Engineer: The target, a DUF6378 domain-containing protein from Pseudomonadota, mixes greasy and charged side chains along its helices. How can a minibinder cover one kind without stranding the other away from water?

The target sequence: MKAHEFLGKAQALMEERGKQYDAQDGERSMWRTVEAFNAITGRNLTEAEGWLLLQVLKDVRQWQNPTYHADSAEDCVAYAALKAEALSGLASA

The starting binder: DIKLTRSDAEMLVDLREIMLRLNGYYDISFDLKYDYYYEAFQIDFVVNGRLFRVKVKMVNGRAVVVAVGGDGNATLEDIRELFRN

Predicted complex (target, then binder):
Amino acid sequence: MKAHEFLGKAQALMEERGKQYDAQDGERSMWRTVEAFNAITGRNLTEAEGWLLLQVLKDVRQWQNPTYHADSAEDCVAYAALKAEALSGLASA
Amino acid sequence: DIKLTRSDAEMLVDLREIMLRLNGYYDISFDLKYDYYYEAFQIDFVVNGRLFRVKVKMVNGRAVVVAVGGDGNATLEDIRELFRN
Repeated sequence: MKAHEFLGKAQALMEERGKQYDAQDGERSMWRTVEAFNAITGRNLTEAEGWLLLQVLKDVRQWQNPTYHADSAEDCVAYAALKAEALSGLASA
Repeated sequence: DIKLTRSDAEMLVDLREIMLRLNGYYDISFDLKYDYYYEAFQIDFVVNGRLFRVKVKMVNGRAVVVAVGGDGNATLEDIRELFRN
């Protein structure tokens, strides 16, 4: 799979997942995740940091596995896009 | 039908992964469900053999802890101490 095909795959995955979620929440529930995390732990995690941690998790799983794990690689691309969106929203806020 | 959206379910999965990885706890089990009496998400997790139970409700875009329990009459401060570093 070429680099630009990973981008197309990430878009398709995000669109497919968006159809499965409530329109109000959409495909993006990280704000709820970080709100719950911060309430439980007393920490100050941001949405962008939440997506970053999931990216790191996927990368760690990939490098600990001697074989190519396509789902981890494809999810990581989608998480990078979601992280970028969260960062751009902070600039607008 | 189901009160939890798929977005709610994925939030709980992501929350589990983030909690486990940020603190490096490797002996963790994690159970997620909805508590209809509290109208809240119930999160059970085990850290170093100790069970913690937290119920969290989303109110006007904010997360509110509505109950804490577990082994040894666990408190919210006991949980926050686990994550203070």

Analyst: Every structure and binding verdict here is a prediction from a modelled interface, not a measurement. The starting binder has no reliable placement on the target.

Engineer: True or false: mutating binder Arg53 to Glu, Val65 to Ile and Phe83 to Tyr weakens predicted binding.

Analyst: True. Neither version docks convincingly, so contacts cannot explain why. The start remains the current lead.

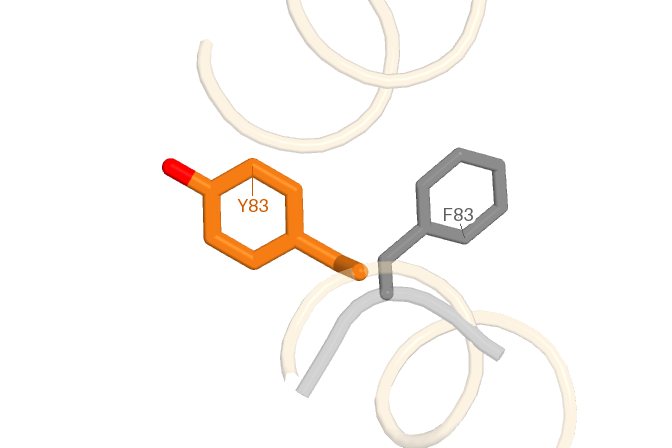
Phe83 to Tyr, old binder overlaid on the new pose, old side chain gray and new orange, with no target residue (otherwise blue) near enough to draw. Each close-up shows one of several predicted models, with close polar atoms joined by dashes; the text follows the consensus of the predictions, so the two can differ.

Engineer: Would Asp14 to Ser, Val65 to Phe and Arg80 to Tyr be preferred over the current lead?

Analyst: No, the lead is predicted to bind better. Again there is no trustworthy pose to interpret.

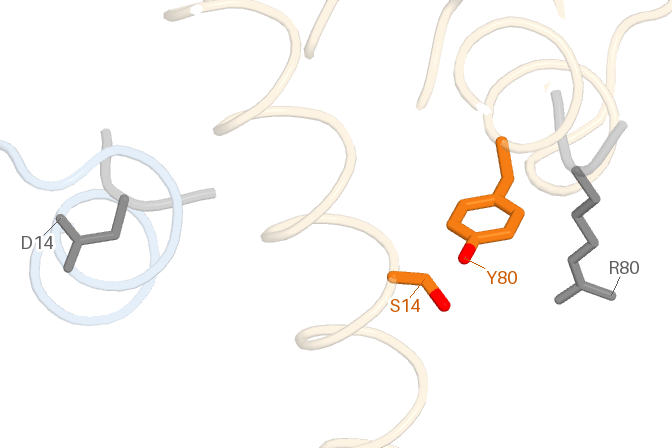
Arg80 to Tyr and Asp14 to Ser, old binder overlaid on the new pose, with no target residue nearby.

Engineer: Does Ser7 to Phe, in the first helix, leave binding intact?

Analyst: Yes, and predicted binding improves greatly, making this the current lead. A credible pose appears, though Phe7 only grazes target Glu27, which hardly explains the gain.

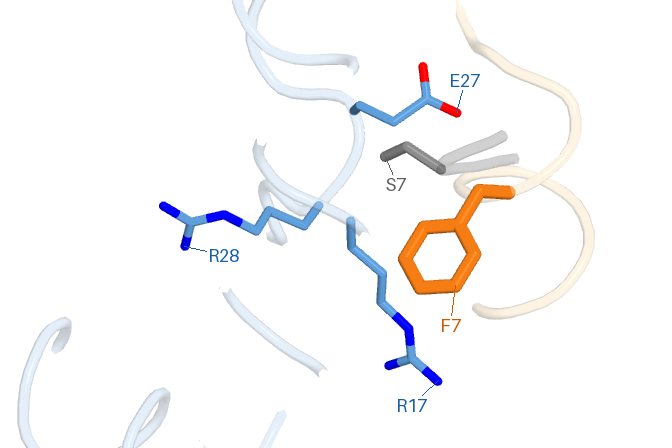
Ser7 to Phe, old binder overlaid on the new pose, with target Arg17, Glu27 and Arg28.

Engineer: With Asp8 to Leu, Arg62 to Leu and Phe83 to Pro, would the binder lose grip?

Analyst: Yes, its modelled grip loosens sharply, and its placement becomes uncertain. Asp8 and Arg62 form salt bridges with target Arg32 and Glu35, which leucines cannot. Phe83 rests against target Phe37 and Thr41, and proline may distort its helix.

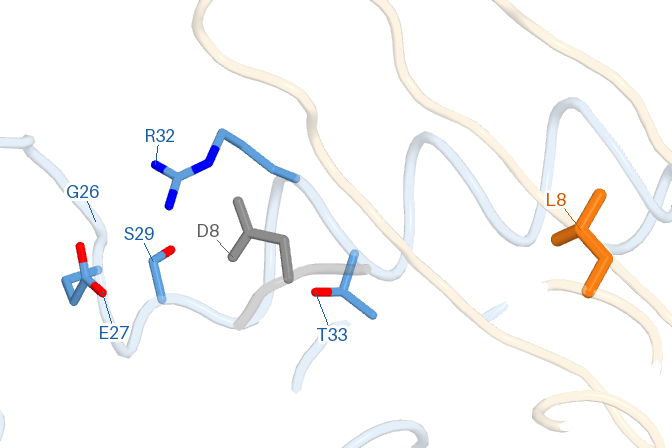
Asp8 to Leu, overlaid on the earlier pose, with target Ser29, Arg32 and Thr33.

Engineer: If we swap in Arg16 to Met, Gln42 to Glu and Arg80 to Gly, does it hold differently?

Analyst: Yes, it is predicted to hold better, and becomes the current lead. Met16 keeps target Phe37 and adds Ile40, plausibly suiting that greasy patch better than a charge. Binder position 42 makes no lasting contact, and Gly80 gives up hydrogen bonds to the target backbone. No mutation earns sole credit.

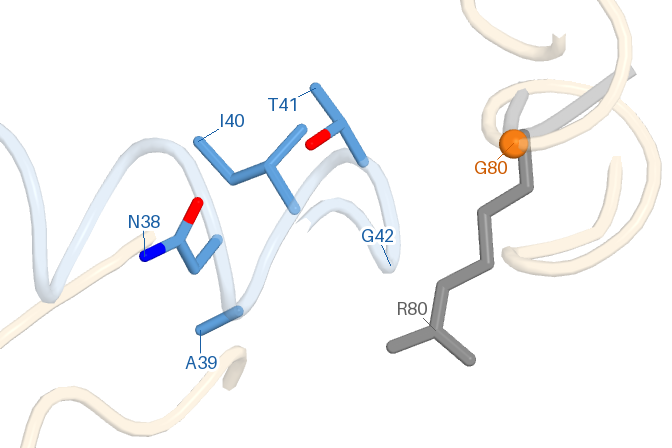
Arg80 to Gly, with target Ala39, Ile40, Thr41 and Gly42.

Engineer: True or false: Asp1 to Ser, Thr5 to Tyr and Phe83 to Leu weaken binding.

Analyst: False, predicted binding strengthens, and all three are carried forward. Where Thr5 brushes target Arg32, Tyr5 extends from its loop across Tyr21, Gln24, Asp25, Gly26 and Arg32, hydrogen-bonding to Asp25's backbone. That may help, though it is not isolated. Ser1 has no steady partner, and Leu83 keeps target Thr41 but loses Phe37.

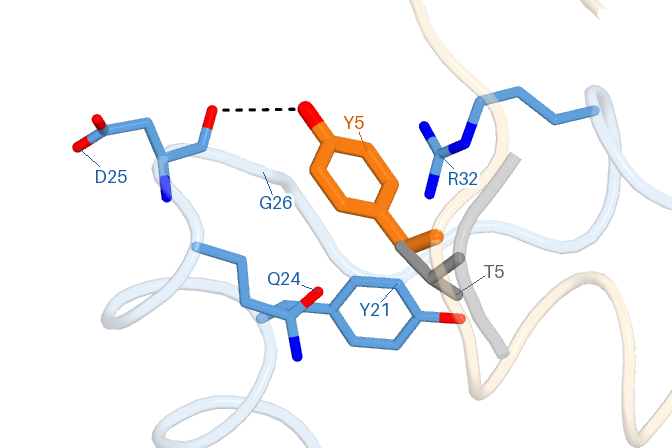
Thr5 to Tyr, with target Tyr21, Gln24, Asp25, Gly26 and Arg32.

Engineer: Would Gly80 to Arg, in the second helix, be preferred?

Analyst: No, neither is predicted to bind better, so Gly80 stays. Arginine regains hydrogen bonds to the backbone of target Ala39 and Ile40, perhaps only repaying the cost of immobilizing a long side chain.

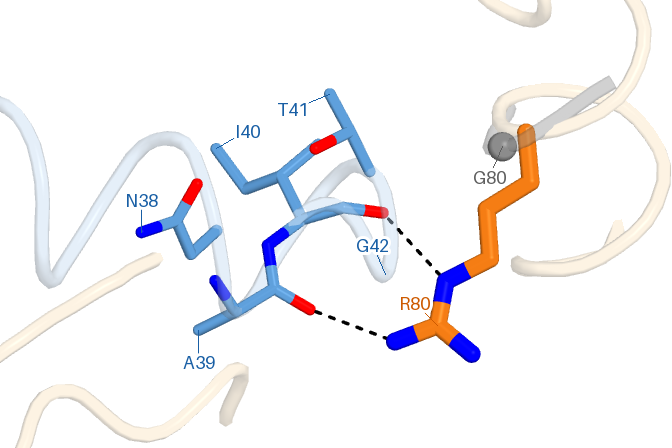
Gly80 to Arg, with target Ala39, Ile40 and Thr41.

Engineer: Do Glu17 to Trp, Ala63 to Tyr and Leu76 to Phe leave binding intact?

Analyst: No, they severely impair predicted binding. Trp17 keeps target Leu57 but forfeits the salt bridge to Arg61. Tyr63, on the fourth strand, may crowd target Ala36, while Phe76 still meets target Ile40.

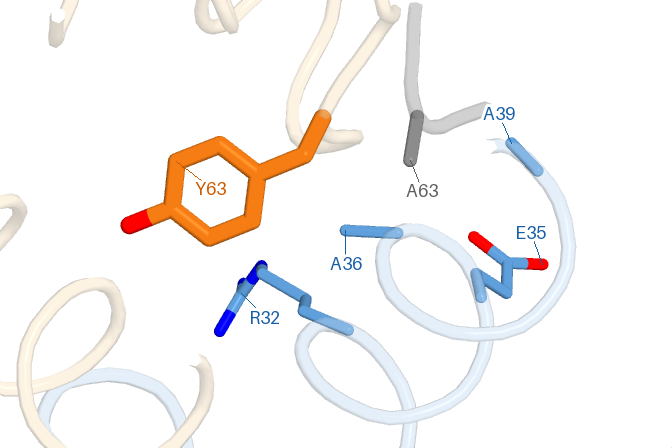
Ala63 to Tyr, with target Arg32, Glu35, Ala36 and Ala39.

Engineer: Would Leu4 to Thr, Tyr5 to Lys and Asn85 to Asp cost grip?

Analyst: Yes, the computed grip loosens. Thr4 loses target Ala36 and only skims Arg32. Lys5 keeps none of tyrosine's contacts, possibly repelled by that arginine. Asp85 loses a faint touch on target Arg43.

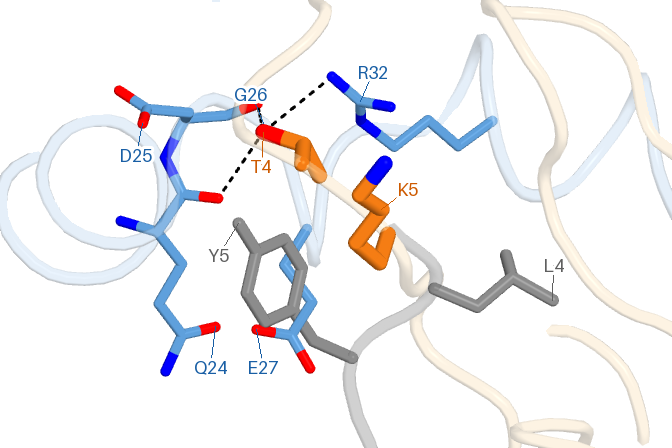
Tyr5 to Lys and Leu4 to Thr, old binder overlaid on the new pose, with target Gln24, Asp25 and Arg32.

Engineer: Does swapping in Asp8 to Ser alone change the hold?

Analyst: Yes, the predicted hold weakens. Asp8 forms a salt bridge with target Arg32 and hydrogen-bonds to Tyr21, whereas serine just reaches target Thr33. This single mutation suggests that the carboxylate's charge and reach matter.

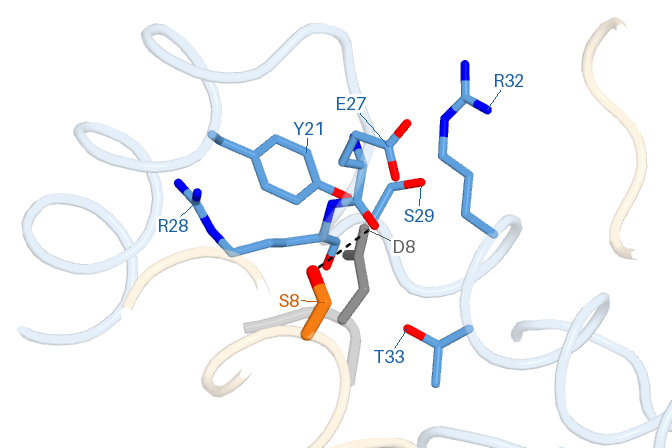
Asp8 to Ser, with target Tyr21, Arg32 and Thr33.

Engineer: True or false: Tyr5 to Trp, Asp8 to Ile and Arg21 to Tyr weaken binding.

Analyst: True, predicted binding falls steeply. Trp5 retains only target Arg32, and Ile8 lies against that arginine without balancing its charge. Binder Tyr21 touches target Leu57 and Val60 but drops the hydrogen bond to Gln64.

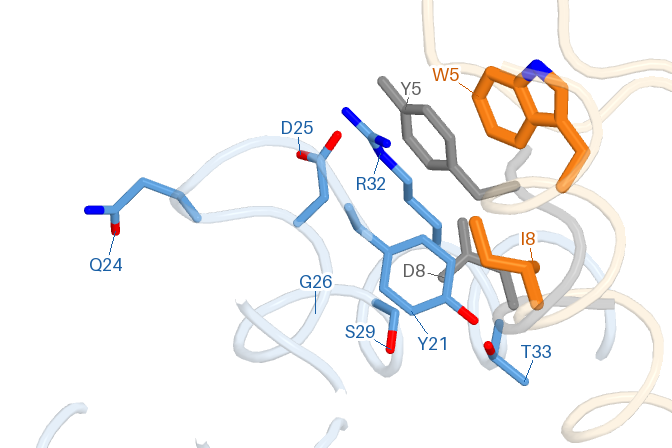
Asp8 to Ile and Tyr5 to Trp, with target Tyr21, Asp25, Ser29 and Arg32.

Engineer: Would Leu12 to Tyr, Arg21 to Lys and Ile79 to Leu be preferred?

Analyst: No, the current lead is expected to bind far better. Tyr12 keeps target Ala36, Phe37 and Ile40 and adds Thr33, but may be too bulky or polar there. Lys21 loses target Val60 and the Gln64 hydrogen bond, while Leu79 meets target Ile40 more fully.

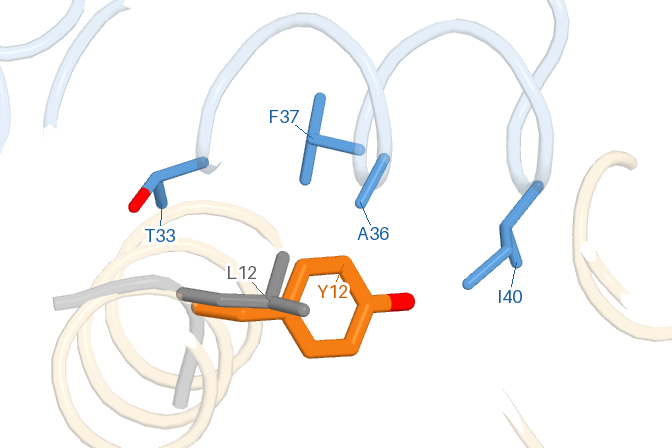
Leu12 to Tyr, with target Thr33, Ala36, Phe37 and Ile40.

Engineer: Does binding survive Tyr5 to Thr, Met16 to Arg and Arg21 to Ile?

Analyst: No, predicted binding suffers badly, with no dependable pose. The tyrosine ring goes, and Ile21 cannot replace arginine's hydrogen bond to target Gln64. An earlier lead docks with Thr5 and Arg16, which casts suspicion on Ile21, although the backgrounds differ.

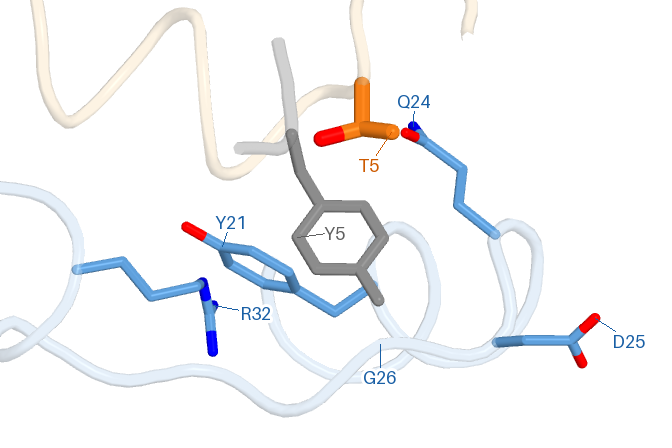
Tyr5 to Thr, overlaid on the earlier pose, with target Tyr21, Asp25 and Arg32.

Engineer: Would Tyr5 to Gln, Asp14 to Trp and Leu76 to Trp loosen the grip?

Analyst: Yes, greatly, in the prediction. Gln5 merely brushes target Asp25 and Arg32. Trp14 gains target Leu54 but sacrifices a salt bridge to Arg61, and Trp76 trades packing against target Ile40 for a hydrogen bond to its backbone.

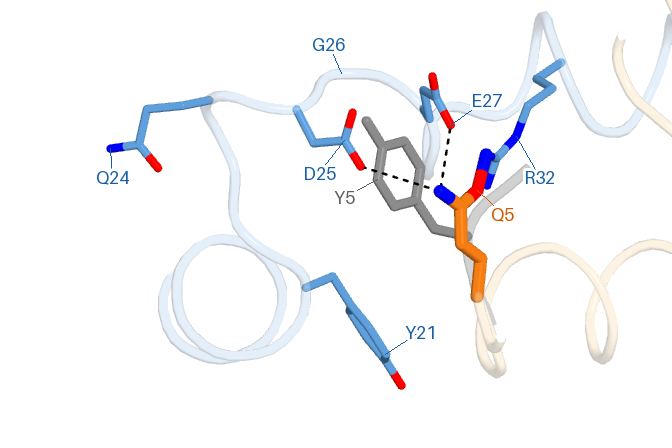
Tyr5 to Gln, with target Tyr21, Asp25 and Arg32.

Engineer: If we swap in Leu15 to Gly, Leu22 to Phe and Arg84 to Gln, does it hold differently?

Analyst: Yes, the modelled hold is much weaker. Leu15 nestles among target Phe37, Gly50, Leu53 and Leu54, so glycine probably leaves a cavity and a floppier helix. Phe22 picks up target Val56, while Gln84 loses a hydrogen bond to target Arg43.

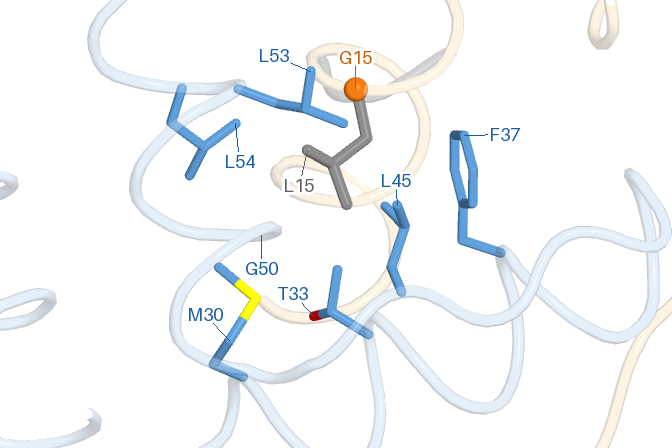
Leu15 to Gly, with target Phe37, Gly50, Leu53 and Leu54.

Engineer: True or false: Val65 to Ile, on the fourth strand, weakens binding.

Analyst: False, predicted binding barely shifts, and Val65 stays. Both side chains cover target Ala39 and Ile40, apparently with room for the extra carbon.

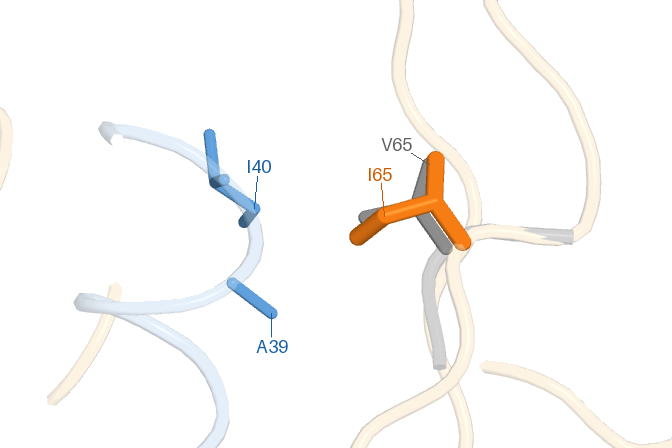
Val65 to Ile, with target Ala39 and Ile40.

Engineer: Would Phe7 to Leu, Asp8 to Gly and Ile18 to Arg be preferred?

Analyst: No, the lead is predicted to bind far better, and the variant cannot be placed reliably. It removes the ring now lying against target Arg17, Gln20 and Tyr21, along with Asp8's salt bridge. Arg18 also puts a charge where isoleucine meets target Leu53, Val56 and Leu57. Any of these could contribute.

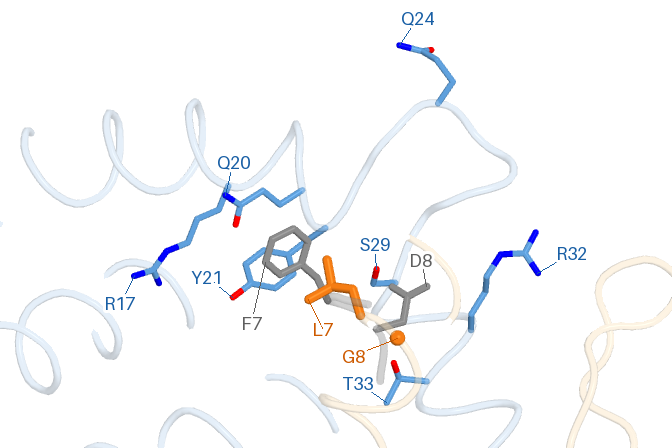
Asp8 to Gly and Phe7 to Leu, overlaid on the earlier pose, with target Arg17, Gln20, Tyr21 and Arg32.

Engineer: Which design comes out best across the rounds?

Analyst: The lead carrying Ser1, Tyr5, Phe7, Met16, Glu42, Gly80 and Leu83, predicted to bind far better than the start: SIKLYRFDAEMLVDLMEIMLRLNGYYDISFDLKYDYYYEAFEIDFVVNGRLFRVKVKMVNGRAVVVAVGGDGNATLEDIGELLRN

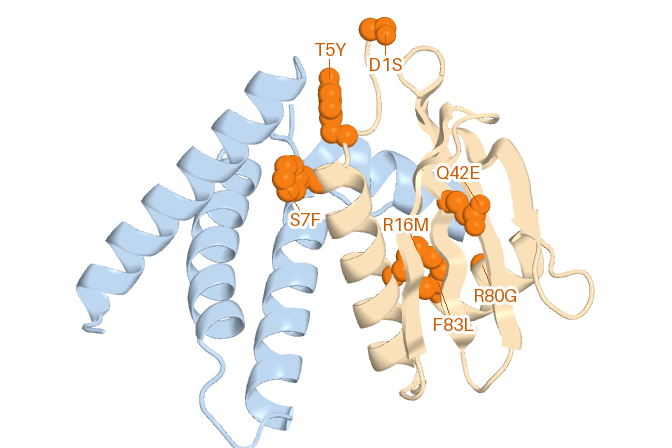
The final complex, target pale blue and binder pale orange, with side chains that differ from the start as orange spheres.

Engineer: What does this target want from a binder?

Analyst: The predictions favor a helix laying Leu12, Leu15, Met16 and Ile18 over the greasy patch around target Phe37 and Leu53, with modest strand side chains at binder positions 63 and 65. They also favor Phe7 and Tyr5 near target Tyr21, and polar partners around the patch: Asp8 for target Arg32, Asp14 and Glu17 for target Arg61, and Arg21 for target Gln64.

Single mutations support Phe7 and Asp8 and suggest some latitude at 65 and 80; the rest is inferred from grouped changes. The predictions disfavor trading salt bridges for hydrophobic bulk, replacing Tyr5, and hollowing, crowding or charging the greasy face.